Side-chain swaps in an antibody Fv against a Halalkalicoccus DUF7344 protein

The target was a DUF7344 domain-containing protein from Halalkalicoccus: MTNTIKDTELDNVLRVLTSHYRRWILHLLIEQKATTIDELVIELCTLGEGVDEDITEGGISTRLHHVDLPKLVDIGVINYDSEREKIVLIEYHEELQDLLATTKKWEDPVVQSQLP

The starting antibody Fv was: VH: QVQLQQSDAELVKPGASVKISCKASGYTFTPNTFHWAKQKPEQGLEWIGYINKRYGKAKYNEKFKGKATLTADKSSSTAYMQLNSLTSEDSAVYFCKREDPDHWGQGTTLTVSS VL: DIQMTQSPASLSVSVGETVTITCRASENINNELAWYQQKQGKSPQLLVYAASNLADGVPSRFSGSGSGTQYSLKINSLQSEDFGSYYCQHYWNSPRTFGGGTRLEIK

Predicted starting complex, target first:
Amino acid sequence: MTNTIKDTELDNVLRVLTSHYRRWILHLLIEQKATTIDELVIELCTLGEGVDEDITEGGISTRLHHVDLPKLVDIGVINYDSEREKIVLIEYHEELQDLLATTKKWEDPVVQSQLP
Amino acid sequence: QVQLQQSDAELVKPGASVKISCKASGYTFTPNTFHWAKQKPEQGLEWIGYINKRYGKAKYNEKFKGKATLTADKSSSTAYMQLNSLTSEDSAVYFCKREDPDHWGQGTTLTVSS
Amino acid sequence: DIQMTQSPASLSVSVGETVTITCRASENINNELAWYQQKQGKSPQLLVYAASNLADGVPSRFSGSGSGTQYSLKINSLQSEDFGSYYCQHYWNSPRTFGGGTRLEIK
């Protein structure tokens, strides 16, 4: 009881889901539970090949450090140990998992087939 | 105990192909990415590329495209590197490595001799 | 491709001295740089990642520093087990180029 998403929290969750990079990150973490920044850079860059022709490993790394990981930490779904560059999935709402399942069917067909 | 076990040393003739394996074991969670590097005597290290076993996709240093083919077996946590059209320039120690935690295989010595 | 210029190529020093090895990248690599130690006949082992973070189990006499295109590995109070070869590597983009290496020899 009482862990239901409030309207303010829903807006924050939806804002996180507006980026395909953050949706992809969440799909990967739900399966793996933990990863590192460099492993995540490689997996995101690989996943985005043929979908985003401007994608680079350095560009993904920059986004993770300055945009995507901070946003995911802010909504409480991951813990990020910057000294070890480790990322761990922690508590998240069932509503987030439901939204990811729904949005997955709208991903690019190549990406959709490669997401866990 | 984390371990990357590479296949044994190879002695081959020019023009042949070899396939080097790298088997991961002892991980708490299974790594998806394996990197490969080449080290010739008296020379430094060269990055060859990586293979991500989740996607079965490789990224190559352009210098090694056509020379090396990287593959992986999703079920066995084993990565492979095939080297084609071998010449004496391919004689080296080849390492596989993983970056989380950082760990290197023991190396596989390849000798290409006429 | 990002080139890594490592210096010096070799260095002969005594136990107890302080050593600095440098790497210069041909373009900004945003601290995505590792340092490795390799003893003769062995595989490389990670010393430093992200330019300045010590890998687990690495003695505190090792330190990494730098940013942008300029990076350094420093060894304070050199010990006899520290001799061997040292390499930097960037992992900002592929190809993930290594520096040319530094052979550290005991005088």

The site was largely helical and acidic. Target Glu31, Asp38, Glu39, Glu43 and Glu57 offered charged partners, while Leu28, Ile42 and Leu47 offered nonpolar surface. The heavy chain covered the area around target Glu39 and Glu43, and the light chain met target Glu57, Gly58 and the loop carrying Glu83 and Arg84.

Antibody residues are marked heavy or light and numbered sequentially along each chain; unmarked residues belong to the target. Every structure and effect described here came from computational prediction, not measurement.

The first mutant combined heavy Phe29Met in CDR-H1 with heavy Lys57Leu in CDR-H2. The phenylalanine had no steady contact with the target, and the lysine lay against Thr46. With these swaps, the antibody was predicted to bind far more loosely. No reliable bound structure emerged, so neither swap could be singled out. The starting sequence remained the working design, the one on which the next mutant was built.

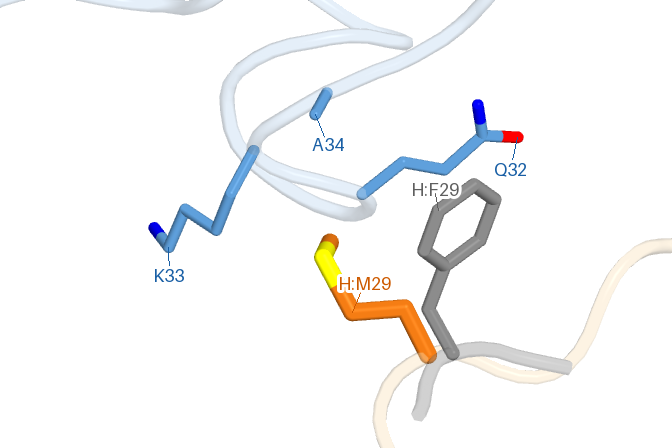
Heavy Phe29Met near target Gln32, Lys33 and Ala34, with the old side chain gray, the new one orange and the target's residues blue. The close-ups each come from a single predicted structure, whose polar contacts are dashed; the text counts only contacts that most of the models share.

Heavy Pro31Leu replaced a CDR-H1 proline that made no lasting contact with the target. After this swap, predicted affinity increased, and the mutant became the working design. The leucine rested against Glu39, and nearby heavy Phe29 now reached Ala34, Thr35 and Lys86. Leucine can cover the nonpolar stem of a glutamate, and removing proline's backbone constraint may also have let the loop settle closer.

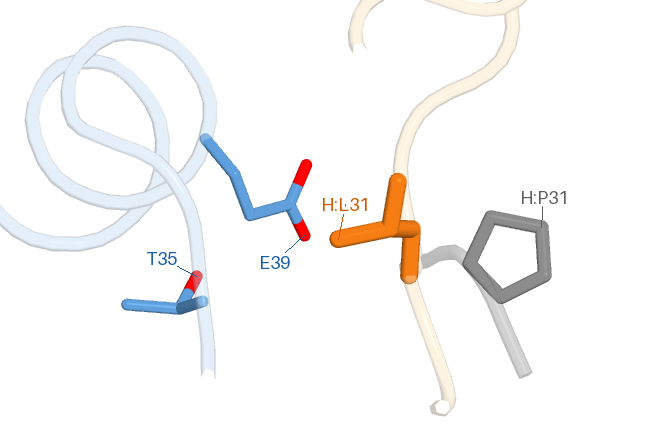
Heavy Pro31Leu beside target Thr35 and Glu39.

Heavy Arg54Asn changed a CDR-H2 arginine that formed salt bridges with Glu31 and Glu43, hydrogen-bonded to Gln32, and leaned on Leu28 and Glu43. Relative to the working design, the mutant was expected to bind worse and was set aside. The asparagine found no steady partner, and light Tyr49 lost its packing against Glu83. A short, neutral amide probably lacked both the reach and the charge for this acidic patch.

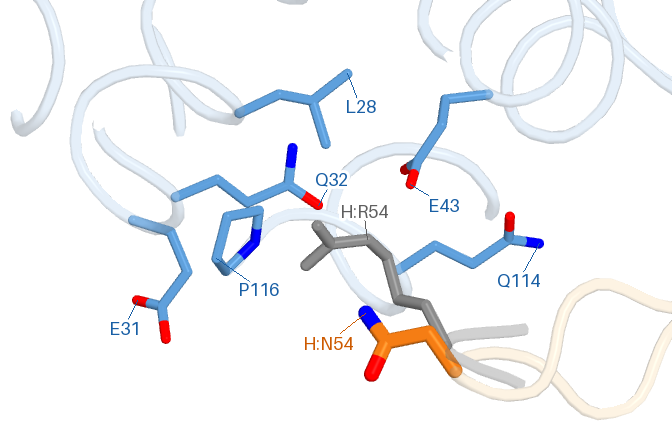
Heavy Arg54Asn with target Leu28, Glu31, Gln32 and Glu43.

Light Trp92Thr altered CDR-L3, where the tryptophan lay against Gly58 and shared a backbone-to-backbone hydrogen bond with it. This antibody was computed to bind far more loosely and was dropped. It could not be placed on the target with confidence. Glycine leaves the backbone exposed, a surface that a flat ring may cover much better than a small, branched threonine.

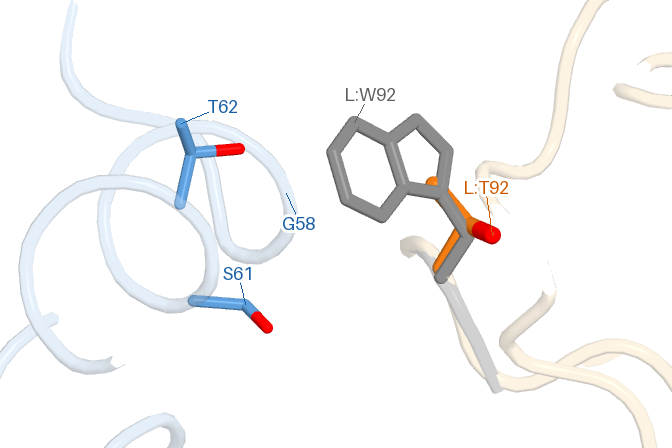
Light Trp92Thr laid onto the earlier design's pose, near target Gly58, Ser61 and Thr62.

Heavy Thr33Asn in CDR-H1 came together with light Asn93Leu in CDR-L3. The threonine hydrogen-bonded to Glu39 and touched Ile42, while the light-chain asparagine bonded to the backbone of Glu57 and Gly58. With both swaps in place, modelled affinity decreased, and neither was kept. Heavy Asn33 retained the threonine's partners, but light Leu93 only grazed the target. Heavy Tyr50 lost its hydrogen bond to Glu57, while heavy Tyr55 gained one to Glu43. The leucine side chain's inability to hydrogen-bond was a plausible cause, though that swap was never tested alone.

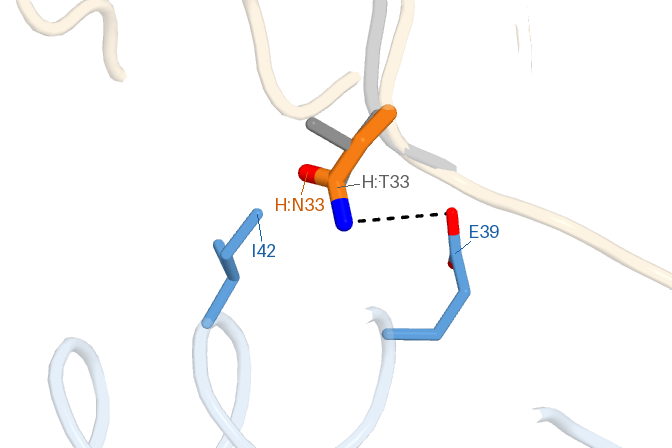
Heavy Thr33Asn beside target Glu39 and Ile42.

Heavy Tyr55Phe removed the hydroxyl from a CDR-H2 ring nestled among Glu43, Thr46, Leu47 and Gln114. Compared with the working design, this mutant was predicted to bind better, and it took over that role. The ring kept the same neighbors, and heavy Asn52 added packing against Glu43. A hydroxyl that sheds water without finding a good partner carries a cost, which phenylalanine may have avoided.

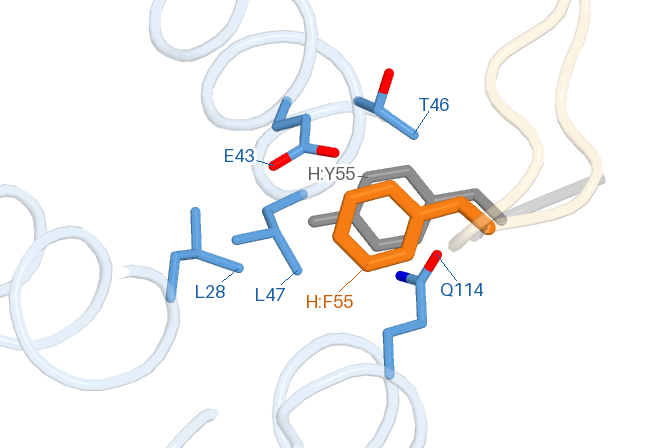
Heavy Tyr55Phe among target Leu28, Glu43, Thr46, Leu47 and Gln114.

The next mutant paired heavy Leu31Phe with heavy Asp100Gly in CDR-H3. The leucine had rested on Glu39 and the aspartate on Thr36. This antibody was expected to bind much like the working design, which was retained. The phenylalanine only brushed Glu39 and the glycine had no steady contact, but heavy Glu99 settled against Glu39 and Ile42. That new packing may have offset the losses.

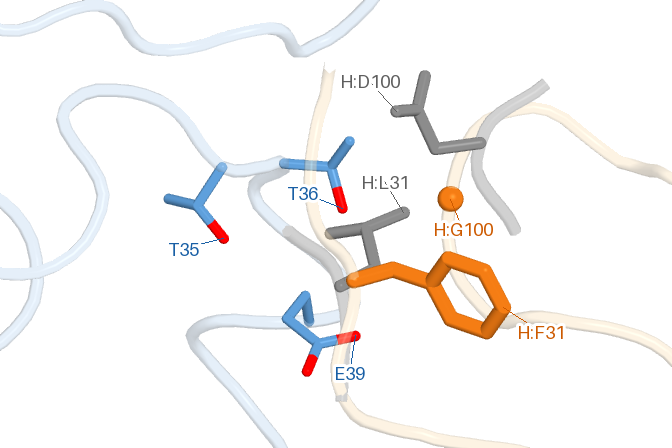
Heavy Leu31Phe and heavy Asp100Gly with target Thr35, Thr36 and Glu39.

Light Trp92Tyr returned to the tryptophan lying over Gly58. Following this swap, computed affinity stayed about level, and the tryptophan remained. Tyrosine preserved both the packing and the backbone hydrogen bond. Taken with the threonine result, this suggested that the position needed a broad aromatic face, which either residue could supply.

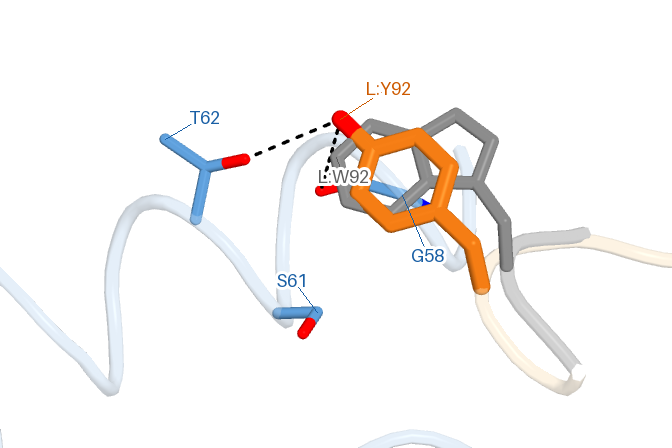
Light Trp92Tyr near target Gly58, Ser61 and Thr62.

Heavy Phe55Met put a flexible chain in place of the ring that touched Glu43, Thr46, Leu47 and Gln114. Against the working design, it was predicted to bind worse and was discarded. Methionine kept these contacts except for Glu43, against which heavy Asn52 also stopped packing. Heavy Arg54 gained a hydrogen bond to the Gln114 backbone but lost its Leu28 contact and Glu31 salt bridge. The rigid ring had probably helped hold its neighbors in position.

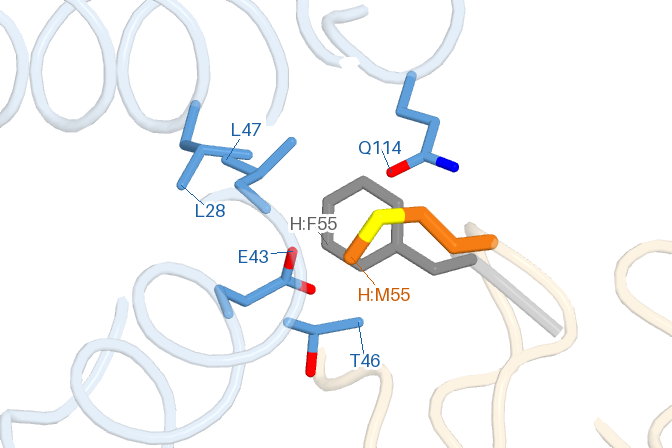
Heavy Phe55Met among target Leu28, Glu43, Thr46, Leu47 and Gln114.

Heavy Phe55Trp enlarged that same ring, while light Ser94Val replaced a CDR-L3 serine that hydrogen-bonded to Glu57 through both backbone and side chain. The resulting antibody was modelled as binding about as tightly as the working design and was not adopted. Tryptophan kept the ring's contacts, reached Leu28 and bonded to the Gln114 backbone, whereas valine scarcely met Glu57. Elsewhere, heavy Tyr50 leaned on Glu57, heavy Lys59 formed a salt bridge with Glu49, and heavy Arg54 lost its packing on Glu43. Gains and losses may have cancelled.

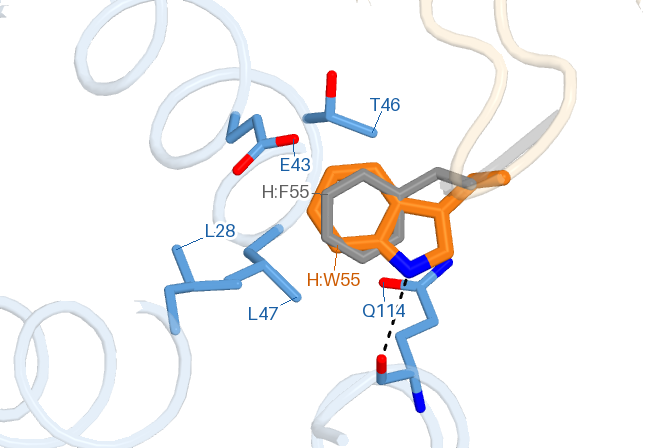
Heavy Phe55Trp among target Leu28, Glu43, Thr46, Leu47 and Gln114.

Heavy Asp100Thr exchanged the CDR-H3 aspartate lying against Thr36 for a neutral residue. With this swap, expected affinity hardly moved, so the aspartate stayed. The threonine made only a glancing contact with Asp38. Since the earlier mutant with glycine here had fared similarly, this side chain probably contributed little.

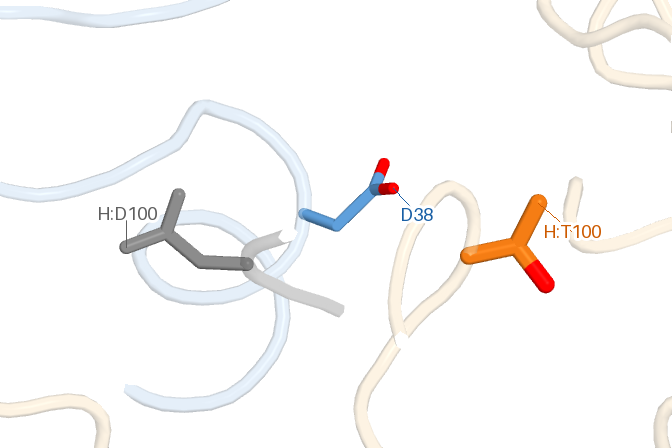
Heavy Asp100Thr near target Asp38, with the old binder laid onto the new pose.

Heavy Thr33Pro replaced the threonine that hydrogen-bonded to Glu39 and rested on Ile42. Relative to the working design, the mutant was computed to bind far worse and was rejected. There was no dependable complex to inspect. Unlike threonine or the asparagine tried earlier, proline cannot donate a hydrogen bond, and its ring may also have distorted CDR-H1.

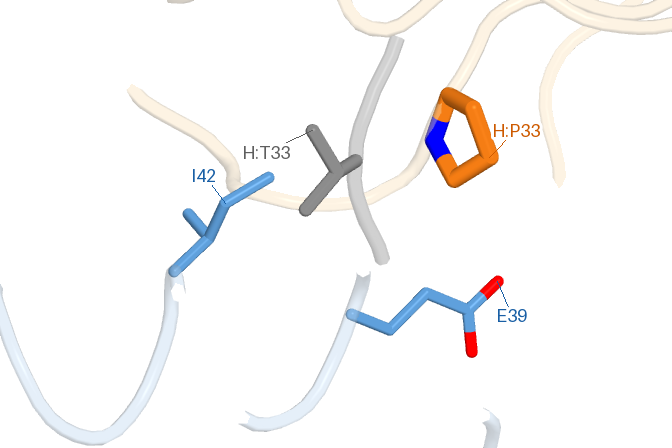
Heavy Thr33Pro beside target Glu39 and Ile42.

Heavy Tyr50Asp and heavy Arg54Tyr were made together in CDR-H2. The original tyrosine covered Ile42, and the arginine bridged Glu31 and Glu43 while contacting Leu28 and Gln32. This antibody was predicted to bind far more loosely and went no further. Its position on the target was uncertain. Adding a negative charge and removing a positive one probably suited the acidic surface poorly, although each swap's share was unknown.

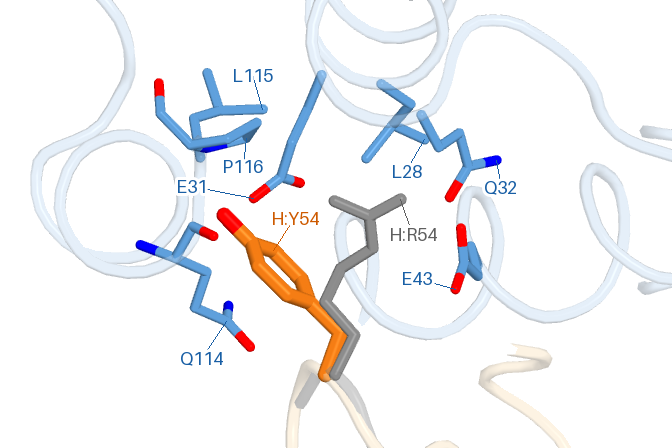
Heavy Arg54Tyr laid onto the earlier design's pose, near target Leu28, Glu31, Gln32 and Glu43.

Heavy Asn32Arg changed a CDR-H1 asparagine that hydrogen-bonded to Gln32 and Glu43 and, through its backbone, to Glu39. After the swap, predicted affinity fell, so the asparagine was kept. Arginine retained the bonds to Gln32 and Glu39, pressed against Gln32 and formed a salt bridge with Glu43. These contacts did not explain the decline.

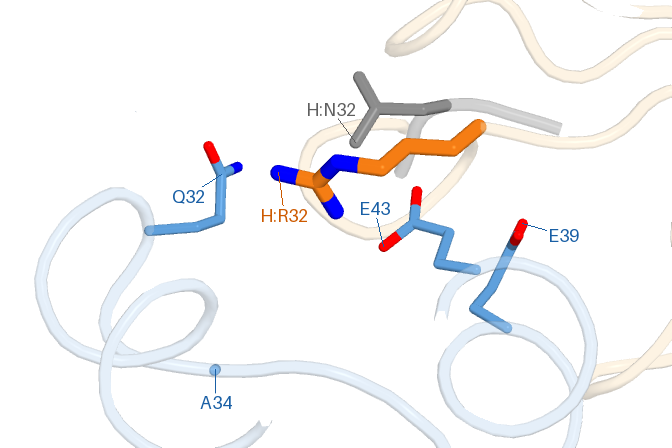
Heavy Asn32Arg with target Gln32, Ala34, Glu39 and Glu43.

Heavy Phe29Val was paired with light Arg96Lys in CDR-L3. The phenylalanine lay against Ala34, Thr35 and Lys86, while the arginine touched Ile42 and formed a salt bridge with Glu57. Compared with the working design, the mutant was expected to bind better, and both swaps were carried forward. Valine kept only the Ala34 contact, and lysine only the salt bridge. Smaller side chains may have eased the fit, but the contacts gave no clear reason, and neither swap could be credited alone.

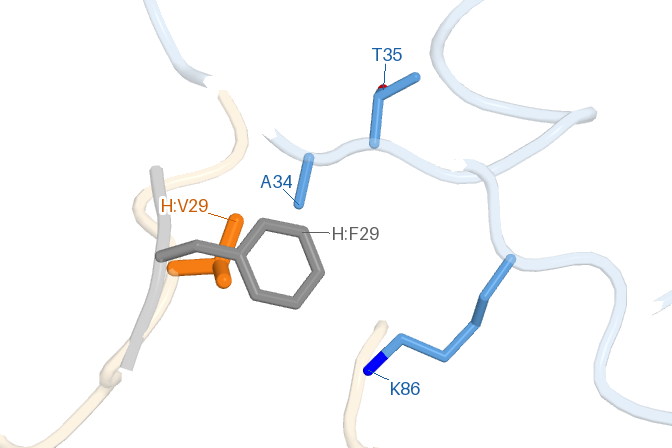
Heavy Phe29Val near target Ala34, Thr35 and Lys86.

Heavy Lys57Arg and heavy Lys59His changed two CDR-H2 lysines, the first resting on Thr46 and the second without a steady partner. This antibody was computed to bind far more loosely, and the working design stood. The arginine kept Thr46 and added a salt bridge with Glu49, which the histidine just skimmed. Heavy Asn52 gained a hydrogen bond to Glu39, but heavy Leu31 left Thr35, and heavy Glu99 lost its packing on Thr36 and its bond to the Glu39 backbone. The local gain may have come at the cost of the fit elsewhere.

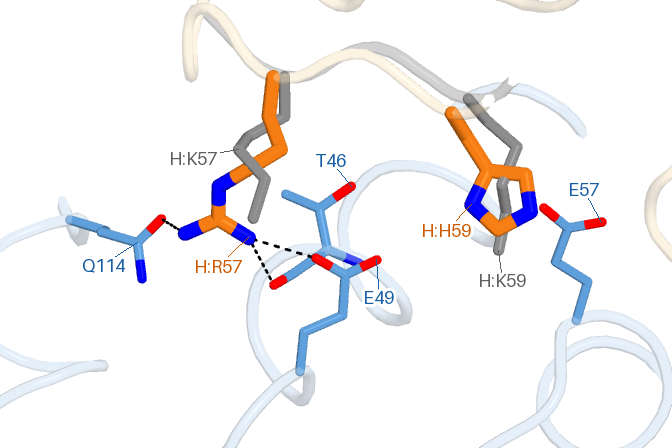
Heavy Lys57Arg and heavy Lys59His with target Thr46, Glu49, Glu57 and Gln114.

The best design overall carried heavy Phe29Val, heavy Pro31Leu, heavy Tyr55Phe and light Arg96Lys, and was predicted to bind far better than the start, in a confidently modelled complex. Its sequence was: VH: QVQLQQSDAELVKPGASVKISCKASGYTVTLNTFHWAKQKPEQGLEWIGYINKRFGKAKYNEKFKGKATLTADKSSSTAYMQLNSLTSEDSAVYFCKREDPDHWGQGTTLTVSS VL: DIQMTQSPASLSVSVGETVTITCRASENINNELAWYQQKQGKSPQLLVYAASNLADGVPSRFSGSGSGTQYSLKINSLQSEDFGSYYCQHYWNSPKTFGGGTRLEIK

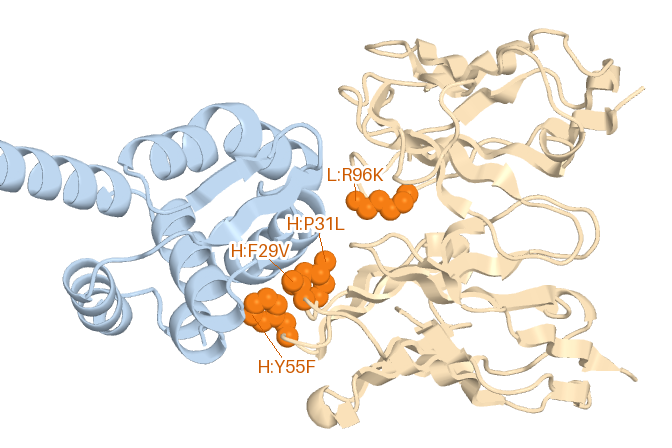
The whole final complex, with the target pale blue, the binder pale orange and the side chains that differ from the start as orange spheres.

Against this target, the predictions favored positive charge in particular places: arginine at heavy 54 for Glu31 and Glu43, and a basic residue at light 96 for Glu57. Around these they favored compact hydrogen-bonding residues, with heavy Asn32 and heavy Thr33 facing the Glu39 region and light Asn93 meeting the backbone of Glu57 and Gly58. Aromatic rings suited heavy 55, where phenylalanine beat tyrosine and methionine, and light 92, where tryptophan and tyrosine served about equally. Leucine was preferred to proline at heavy 31, valine at heavy 29 and lysine at light 96 were favored as a pair, and heavy 100 was tolerant.

The predictions argued against losing the arginine at heavy 54, shrinking light 92 to threonine, or putting proline at heavy 33. They also favored leaving heavy Tyr50 and heavy Lys57 alone, though these were changed only alongside other swaps. Acidic as the site was, they did not reward arginine everywhere: the mutants that introduced it at heavy 32 or heavy 57 gained a salt bridge and still lost predicted affinity.